# Substitutions in a nanobody against a TusA family sulfurtransferase

Target, a sulfurtransferase TusA family protein: MSHADWEDVVDSPEELDDETAESLLEGAAAVQDMTGEVCPYPQIEAKKAIQRLESGDLLVQETDHVPSTENVPKSVEGEAEAQVWRSGDGLYRIFLRKA

Starting nanobody (VHH), numbered sequentially along the chain: QVQLVETGGGLVQPGGSLRLSCTASGFTSNILYERWVRQAPGKGLEWLSGINVKNGYKTYADSVKGRFTISRDNAKNTLYLQMNSLQPDDTAVYFCAAMVILGKEPSGLLLVRNYWGQGTQVTVSS

The predicted pose of the binder on its target:
Amino acid sequence: MSHADWEDVVDSPEELDDETAESLLEGAAAVQDMTGEVCPYPQIEAKKAIQRLESGDLLVQETDHVPSTENVPKSVEGEAEAQVWRSGDGLYRIFLRKA
Amino acid sequence: QVQLVETGGGLVQPGGSLRLSCTASGFTSNILYERWVRQAPGKGLEWLSGINVKNGYKTYADSVKGRFTISRDNAKNTLYLQMNSLQPDDTAVYFCAAMVILGKEPSGLLLVRNYWGQGTQVTVSS
Repeated sequence: MSHADWEDVVDSPEELDDETAESLLEGAAAVQDMTGEVCPYPQIEAKKAIQRLESGDLLVQETDHVPSTENVPKSVEGEAEAQVWRSGDGLYRIFLRKA
Repeated sequence: QVQLVETGGGLVQPGGSLRLSCTASGFTSNILYERWVRQAPGKGLEWLSGINVKNGYKTYADSVKGRFTISRDNAKNTLYLQMNSLQPDDTAVYFCAAMVILGKEPSGLLLVRNYWGQGTQVTVSS
């Protein structure tokens, strides 16, 4: 964790509680494992995935890279809406719903 | 295809215990997440507990935390829910559900779908 630790804590996108996040997972169309990856890879892959999905589809990107929780939503702004779940297993899940 | 079958429901007195089982068959190596959900009479679905099959991480709804325990026997592809200190408002049909990989896109994107079991009735009553 380096250049965005404090900003991510303060300016994170909407955070989900466990029950809401688990309910959203039931409707997921795709999952993308970005654990171990750092910028710009998660942003590039999220953008590619969103473009292949249909309007209304939910993509769940999994990451252990905290800056991705801000940078991935920004990279797809206008194309998808984002919500973030800190799932407690050391992972973050970025829920991206294609517009 | 994945098929899920719940067993272990029944009638139990308040304060009692039951263990539910959910056995998966089919392409079970493609299961990413499993969970328990219940539906009480006249109510909607209530998520109870989930497990990430890859890393074993478990989550619980506040209403069951401390009383219910989720576990999985990976060799048998069987998900369990140990339910202790049961009360009348735990009466419901209990379902297991699994998120399953249907396909892999070129970007490493996993296309998924959720499958549900038929449910098993739990009744907590004097």

All structures and effects described here are computational predictions, with no laboratory measurement behind them.

## Trial 1

L109F, in CDR3, is predicted to be deleterious and is not kept. The binder's Leu109 lies against target Ala30, Gln32 and Ala49. Phenylalanine keeps both alanines but trades Gln32 for target Arg52 and Leu59, and the salt bridge from binder Lys54 to target Asp33 disappears. The larger, flat ring may fit this surface less well than a branched aliphatic side chain.

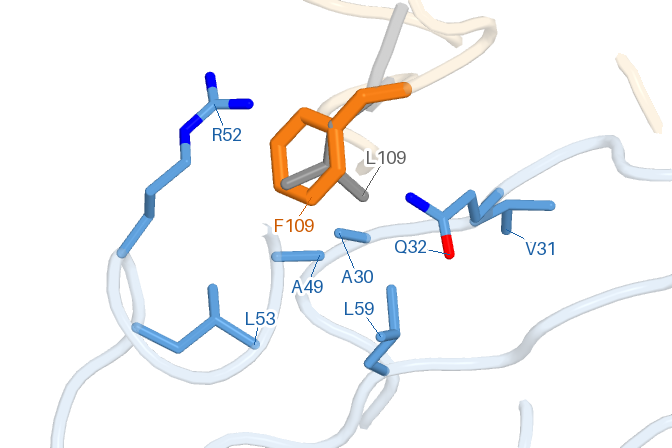
L109F near target Ala30, Gln32, Ala49, Arg52 and Leu59, with the old side chain gray, the new one orange and target residues blue. Only one of the repeated predictions is pictured each time, with dashes for its possible hydrogen bonds; the text follows the consensus of the predictions, so the two can differ.

## Trial 2

Y57N/V112W scores far below the parent sequence and is discarded. In the parent, CDR2 Tyr57 rests on target Gly88 and Asp89, while CDR3 Val112 lies along target Ala28 to Val31 and pairs its backbone with that of Ala29. The variant cannot be placed reliably, so its contacts are unknown. Tryptophan may be too bulky for such a close approach, but this trial cannot separate the two substitutions.

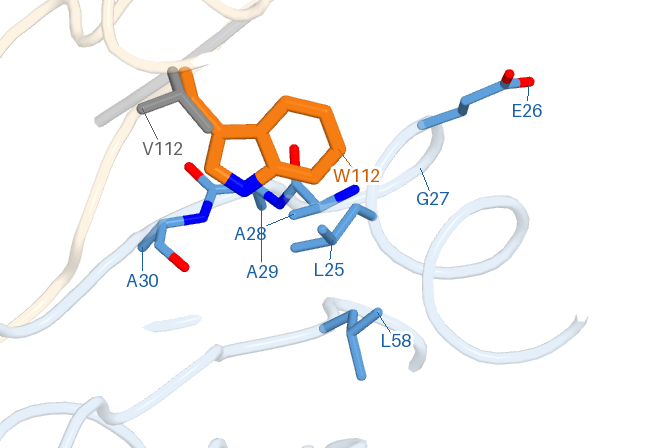
V112W, with the variant superimposed on the parent's pose, near target Leu25 to Ala30 and Leu58.

## Trial 3

K54Y, in CDR2, is predicted to be neutral, and the parent sequence stands. Binder Lys54 forms a salt bridge with target Asp33, whereas tyrosine finds no lasting partner. The ion pair therefore appears dispensable.

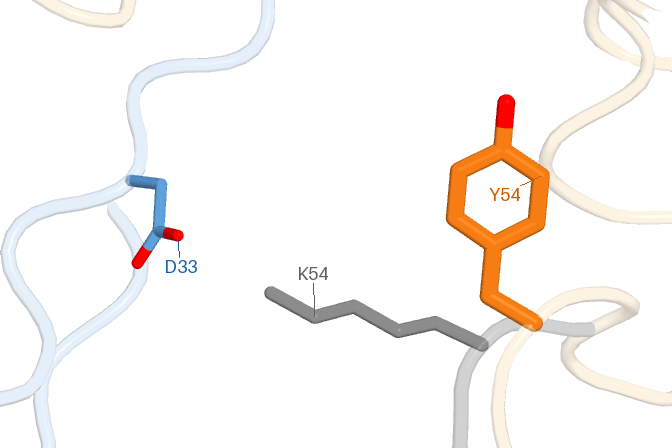
K54Y beside target Asp33.

## Trial 4

With Y57N alone, computed binding goes down, so tyrosine stays. The shorter asparagine gives up the ring's packing against the target loop at Gly88 and Asp89, and binder Tyr33 loses its hydrogen bond to target Arg93. Aromatic coverage of this region seems to matter. The decline is smaller than in trial 2, suggesting that Trp112 adds a penalty there.

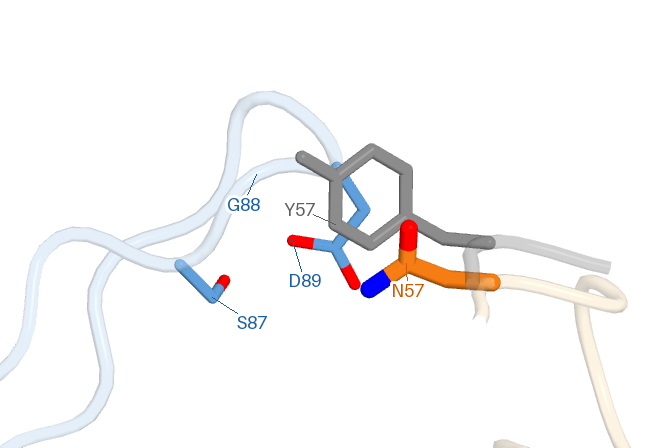
Y57N beside target Ser87, Gly88 and Asp89.

## Trial 5

The CDR2 pair N52Y/Y57N scores about level with the parent sequence and is not adopted. Binder Asn52 only grazes target Asp89 and Arg93, but Tyr52 packs against Arg93, and Asn57 retains the Asp89 contact. Binder Tyr33 shifts its hydrogen bonding from target Glu62 and Arg93 to Glu22 and also meets Leu25. Binder Thr59 reaches target Gly88, and the Lys54 salt bridge is lost. Set against trial 4, a ring at position 52 appears to compensate for the one removed at 57.

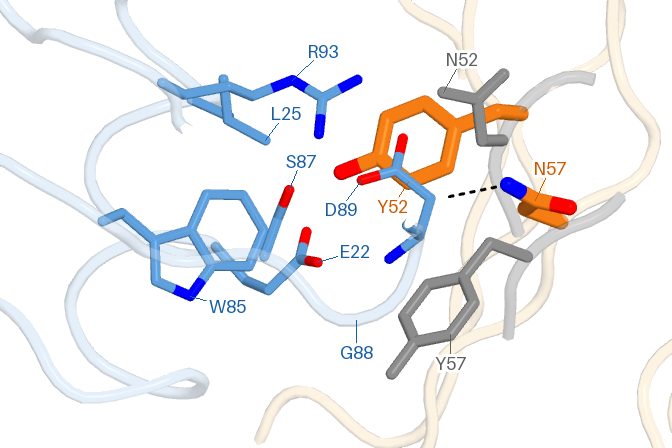
N52Y/Y57N with target Glu22, Leu25, Gly88, Asp89 and Arg93.

## Trial 6

L111I, in CDR3, leaves predicted affinity essentially unchanged and is not retained. Either isomer only brushes target Ala29 and Ala30, which may explain why branching matters little. New packing between binder Leu110 and target Val31 brings no evident gain.

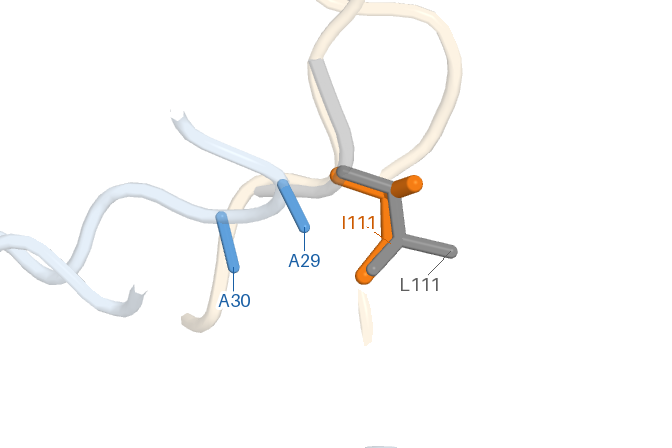
L111I near target Ala29 and Ala30.

## Trial 7

Computed binding holds steady with L110Q, and the parent sequence is unchanged. With leucine or glutamine, this CDR3 position makes a main-chain hydrogen bond to the backbone of Val31, in a target strand. Such a bond uses no side-chain atoms, consistent with the tolerance for a polar replacement.

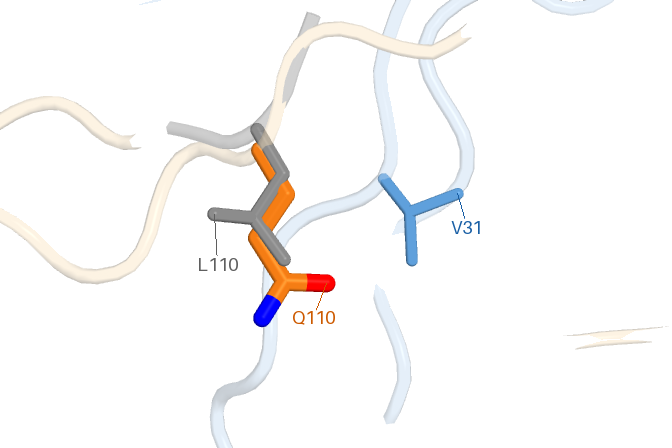
L110Q beside target Val31.

## Trial 8

Predicted affinity decreases with K54D, which is dropped. The salt bridge to target Asp33 goes with nothing stable in its place, and binder Tyr57 loses contact with target Gly88. Since tyrosine removes the same bridge without a penalty, the likelier cause is a negative charge brought near Asp33 on an acidic target.

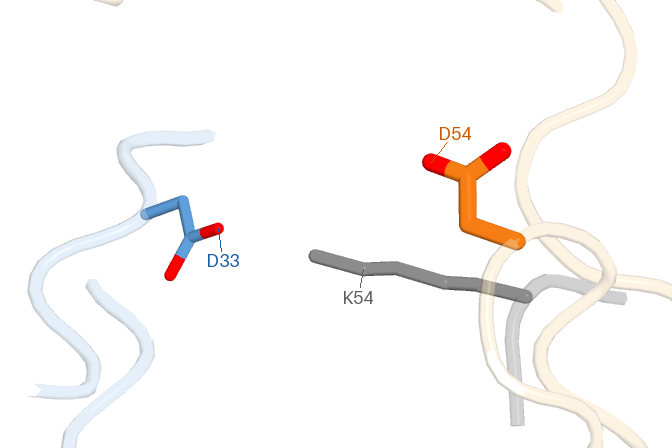
K54D beside target Asp33.

## Trial 9

S107K, in CDR3, is predicted to be beneficial and enters the parent sequence. Binder Ser107 scarcely reaches Glu45 on a target helix, whereas the longer lysine packs against it. Added contact and complementary charge may help in this background, although no salt bridge to Glu45 is modelled. The gain comes despite binder Lys54 losing target Asp33 and binder Leu109 losing target Ala30.

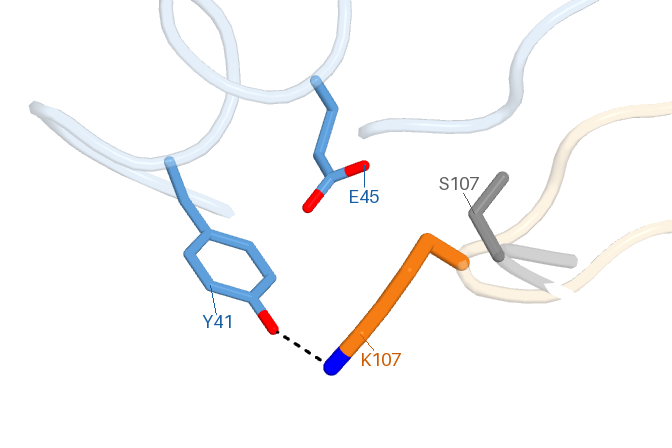
S107K near target Tyr41 and Glu45, with the previous binder superimposed on the new pose.

## Trial 10

The CDR3 pair E105D/N114R scores below the parent sequence and is set aside. Binder Asp105 preserves glutamate's salt bridge to target Arg52. Binder Asn114 hydrogen-bonds to the target backbone at Leu25 and Glu26, while arginine bonds at Glu26 and Ala28 and extends its packing from Glu26 to Gly27.

Binder Arg35 gains polar contacts with target Glu22, and Leu109 regains target Ala30, but binder Val112 loses its packing on target Ala28, Ala30 and Val31. That loss may outweigh the additions, though neither substitution can be blamed individually.

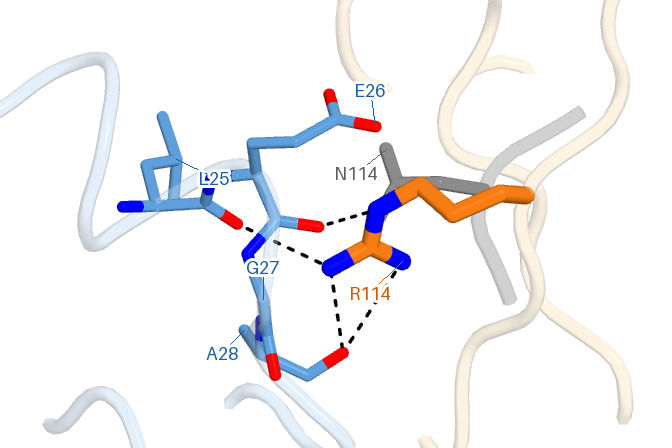
N114R with target Leu25, Glu26, Gly27 and Ala28.

## Trial 11

Computed binding goes up with M99L, in CDR3, and the substitution is carried forward. Binder Met99 packs against target Leu25, while leucine sits only lightly against Leu25, Ala28 and Val31. Binder Asn114 also loses its hydrogen bonds to the target backbone. The contacts do not explain the gain, although a less flexible side chain may be easier to accommodate beside this nonpolar patch.

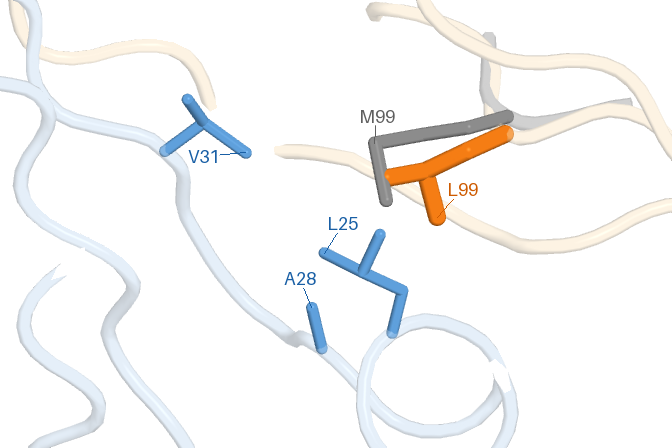
M99L near target Leu25, Ala28 and Val31.

## Trial 12

The reversion K107S is predicted to be neutral, so Lys107 remains. Serine replaces lysine's packing on target Glu45 with a hydrogen bond, and the backbone bond between binder Gly108 and target Asp33 is lost. With Leu99 in the binder, either residue can engage Glu45, so the advantage in trial 9 seems to depend on context.

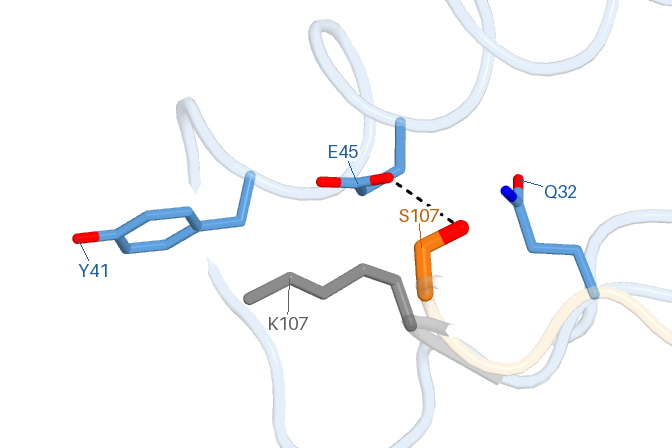
K107S with target Gln32, Tyr41 and Glu45.

## Trial 13

L110S scores above the parent sequence and is incorporated. The backbone hydrogen bond to target Val31 persists, so the contacts offer no direct explanation. Glutamine is neutral here in an earlier background, which hints that serine's small size matters more than polarity alone.

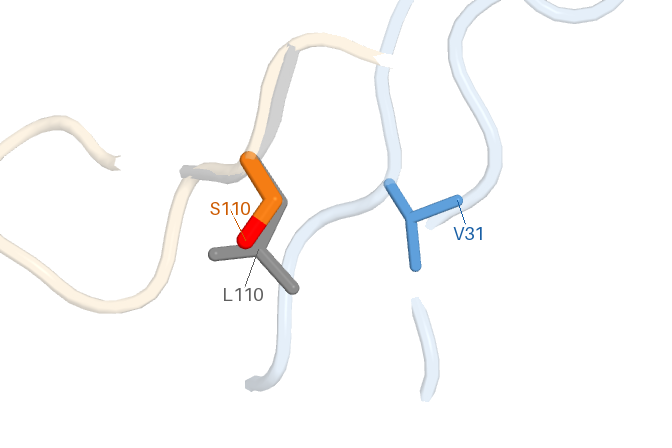
L110S beside target Val31.

## Trial 14

Predicted affinity increases with S29F/N30D, and both substitutions are kept. Neither CDR1 position makes sustained contact with the target before or after. Elsewhere, binder Tyr33 gains packing on target Arg93, binder Trp47 reaches target Asp18, and the Lys54 bridge to target Asp33 returns. An indirect effect on loop shape or binder orientation is plausible, but cannot be assigned to either substitution.

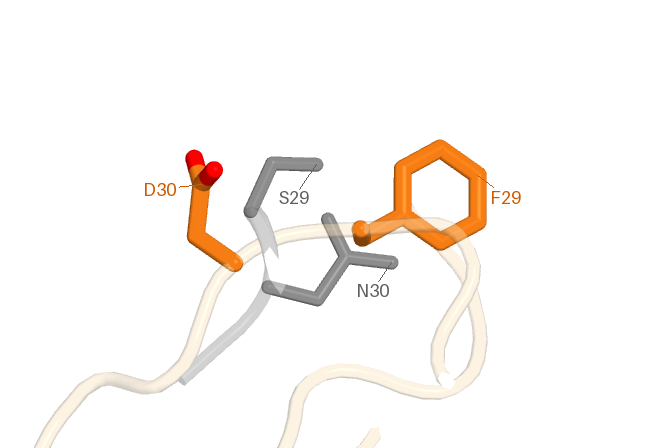
S29F/N30D, with the previous binder superimposed on the new pose and no target residue near enough to draw.

## Trial 15

G50R, in CDR2, is predicted to be deleterious, and glycine is retained. Binder Gly50 hardly meets target Glu22, while arginine packs against it and forms a salt bridge. However, the new positive charge lies close to target Arg93. Binder Tyr33 stops packing on that arginine, and framework Trp47 loses target Asp18 and Glu19. Repulsion and crowding probably cost more than the ion pair supplies.

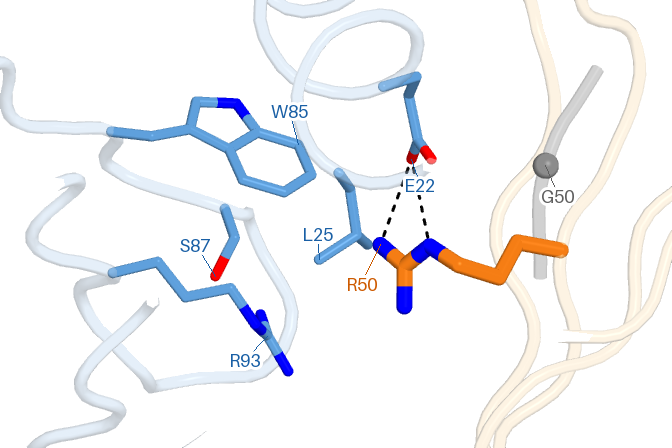
G50R among target Glu22, Leu25, Trp85, Ser87 and Arg93.

## Trial 16

With N114K, in CDR3, computed binding goes down, and the parent sequence stands. Lysine keeps asparagine's packing on target Glu26 and adds a salt bridge to it, and binder Arg35 also bridges to Glu26. Meanwhile, binder Trp47 and Thr59 lose target Asp18, and binder Leu99 shifts from target Ala28 to Leu25. As in trial 10, a long cation here accompanies lost packing elsewhere, suggesting that it alters how the binder sits.

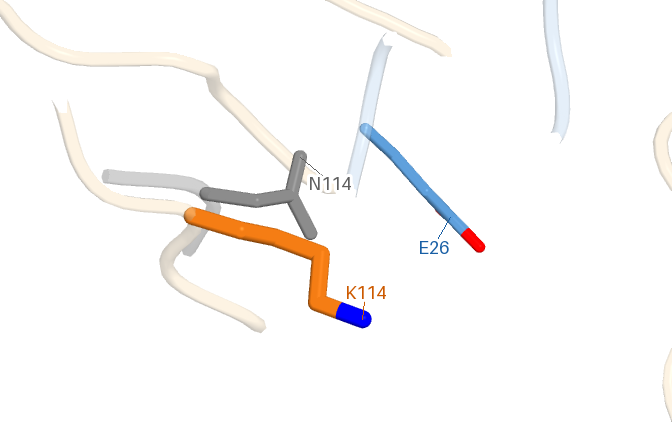
N114K beside target Glu26.

## Final design and target preferences

The best design is the variant from trial 14, which carries S29F/N30D/M99L/S107K/L110S and scores far above the starting nanobody in predicted binding.

Final sequence: QVQLVETGGGLVQPGGSLRLSCTASGFTFDILYERWVRQAPGKGLEWLSGINVKNGYKTYADSVKGRFTISRDNAKNTLYLQMNSLQPDDTAVYFCAALVILGKEPKGLSLVRNYWGQGTQVTVSS

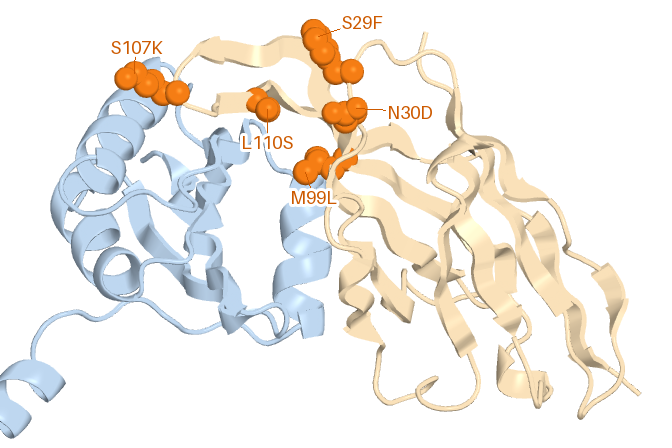
The whole final complex, with the target pale blue, the binder pale orange and side chains that differ from the start as orange spheres.

In this confidently modelled interface, CDR3 runs along target Ala28 to Asp33, with binder Gly108, Ser110 and Val112 bonding backbone to backbone with target Asp33, Val31 and Ala29, respectively. The predictions favor aliphatic side chains of moderate size at binder positions 99, 109 and 112, and serine at 110. Either acidic residue at 105 pairs with target Arg52, and lysine or serine at 107 can meet target Glu45.

Around target Gly88, Asp89 and Arg93, the predictions favor an aromatic CDR2 residue, either Tyr57 or a compensating Tyr52. Other contacts come from binder positions that are never varied: Leu32 meets target Val31, Tyr33 bonds to target Glu62 and Arg93, and Asn55 bonds to target Asp89. Binder Trp47, Thr59 and Trp116 line the acidic target helix from Asp18 to Glu26. Away from the contact surface, binder Phe29 and Asp30 are favored as a pair.

The predictions disfavor phenylalanine at binder position 109, probably tryptophan at 112, aspartate at 54, and long cations in place of Gly50 or Asn114. Although the target is acidic, they favor preserving close packing over adding salt bridges at its expense.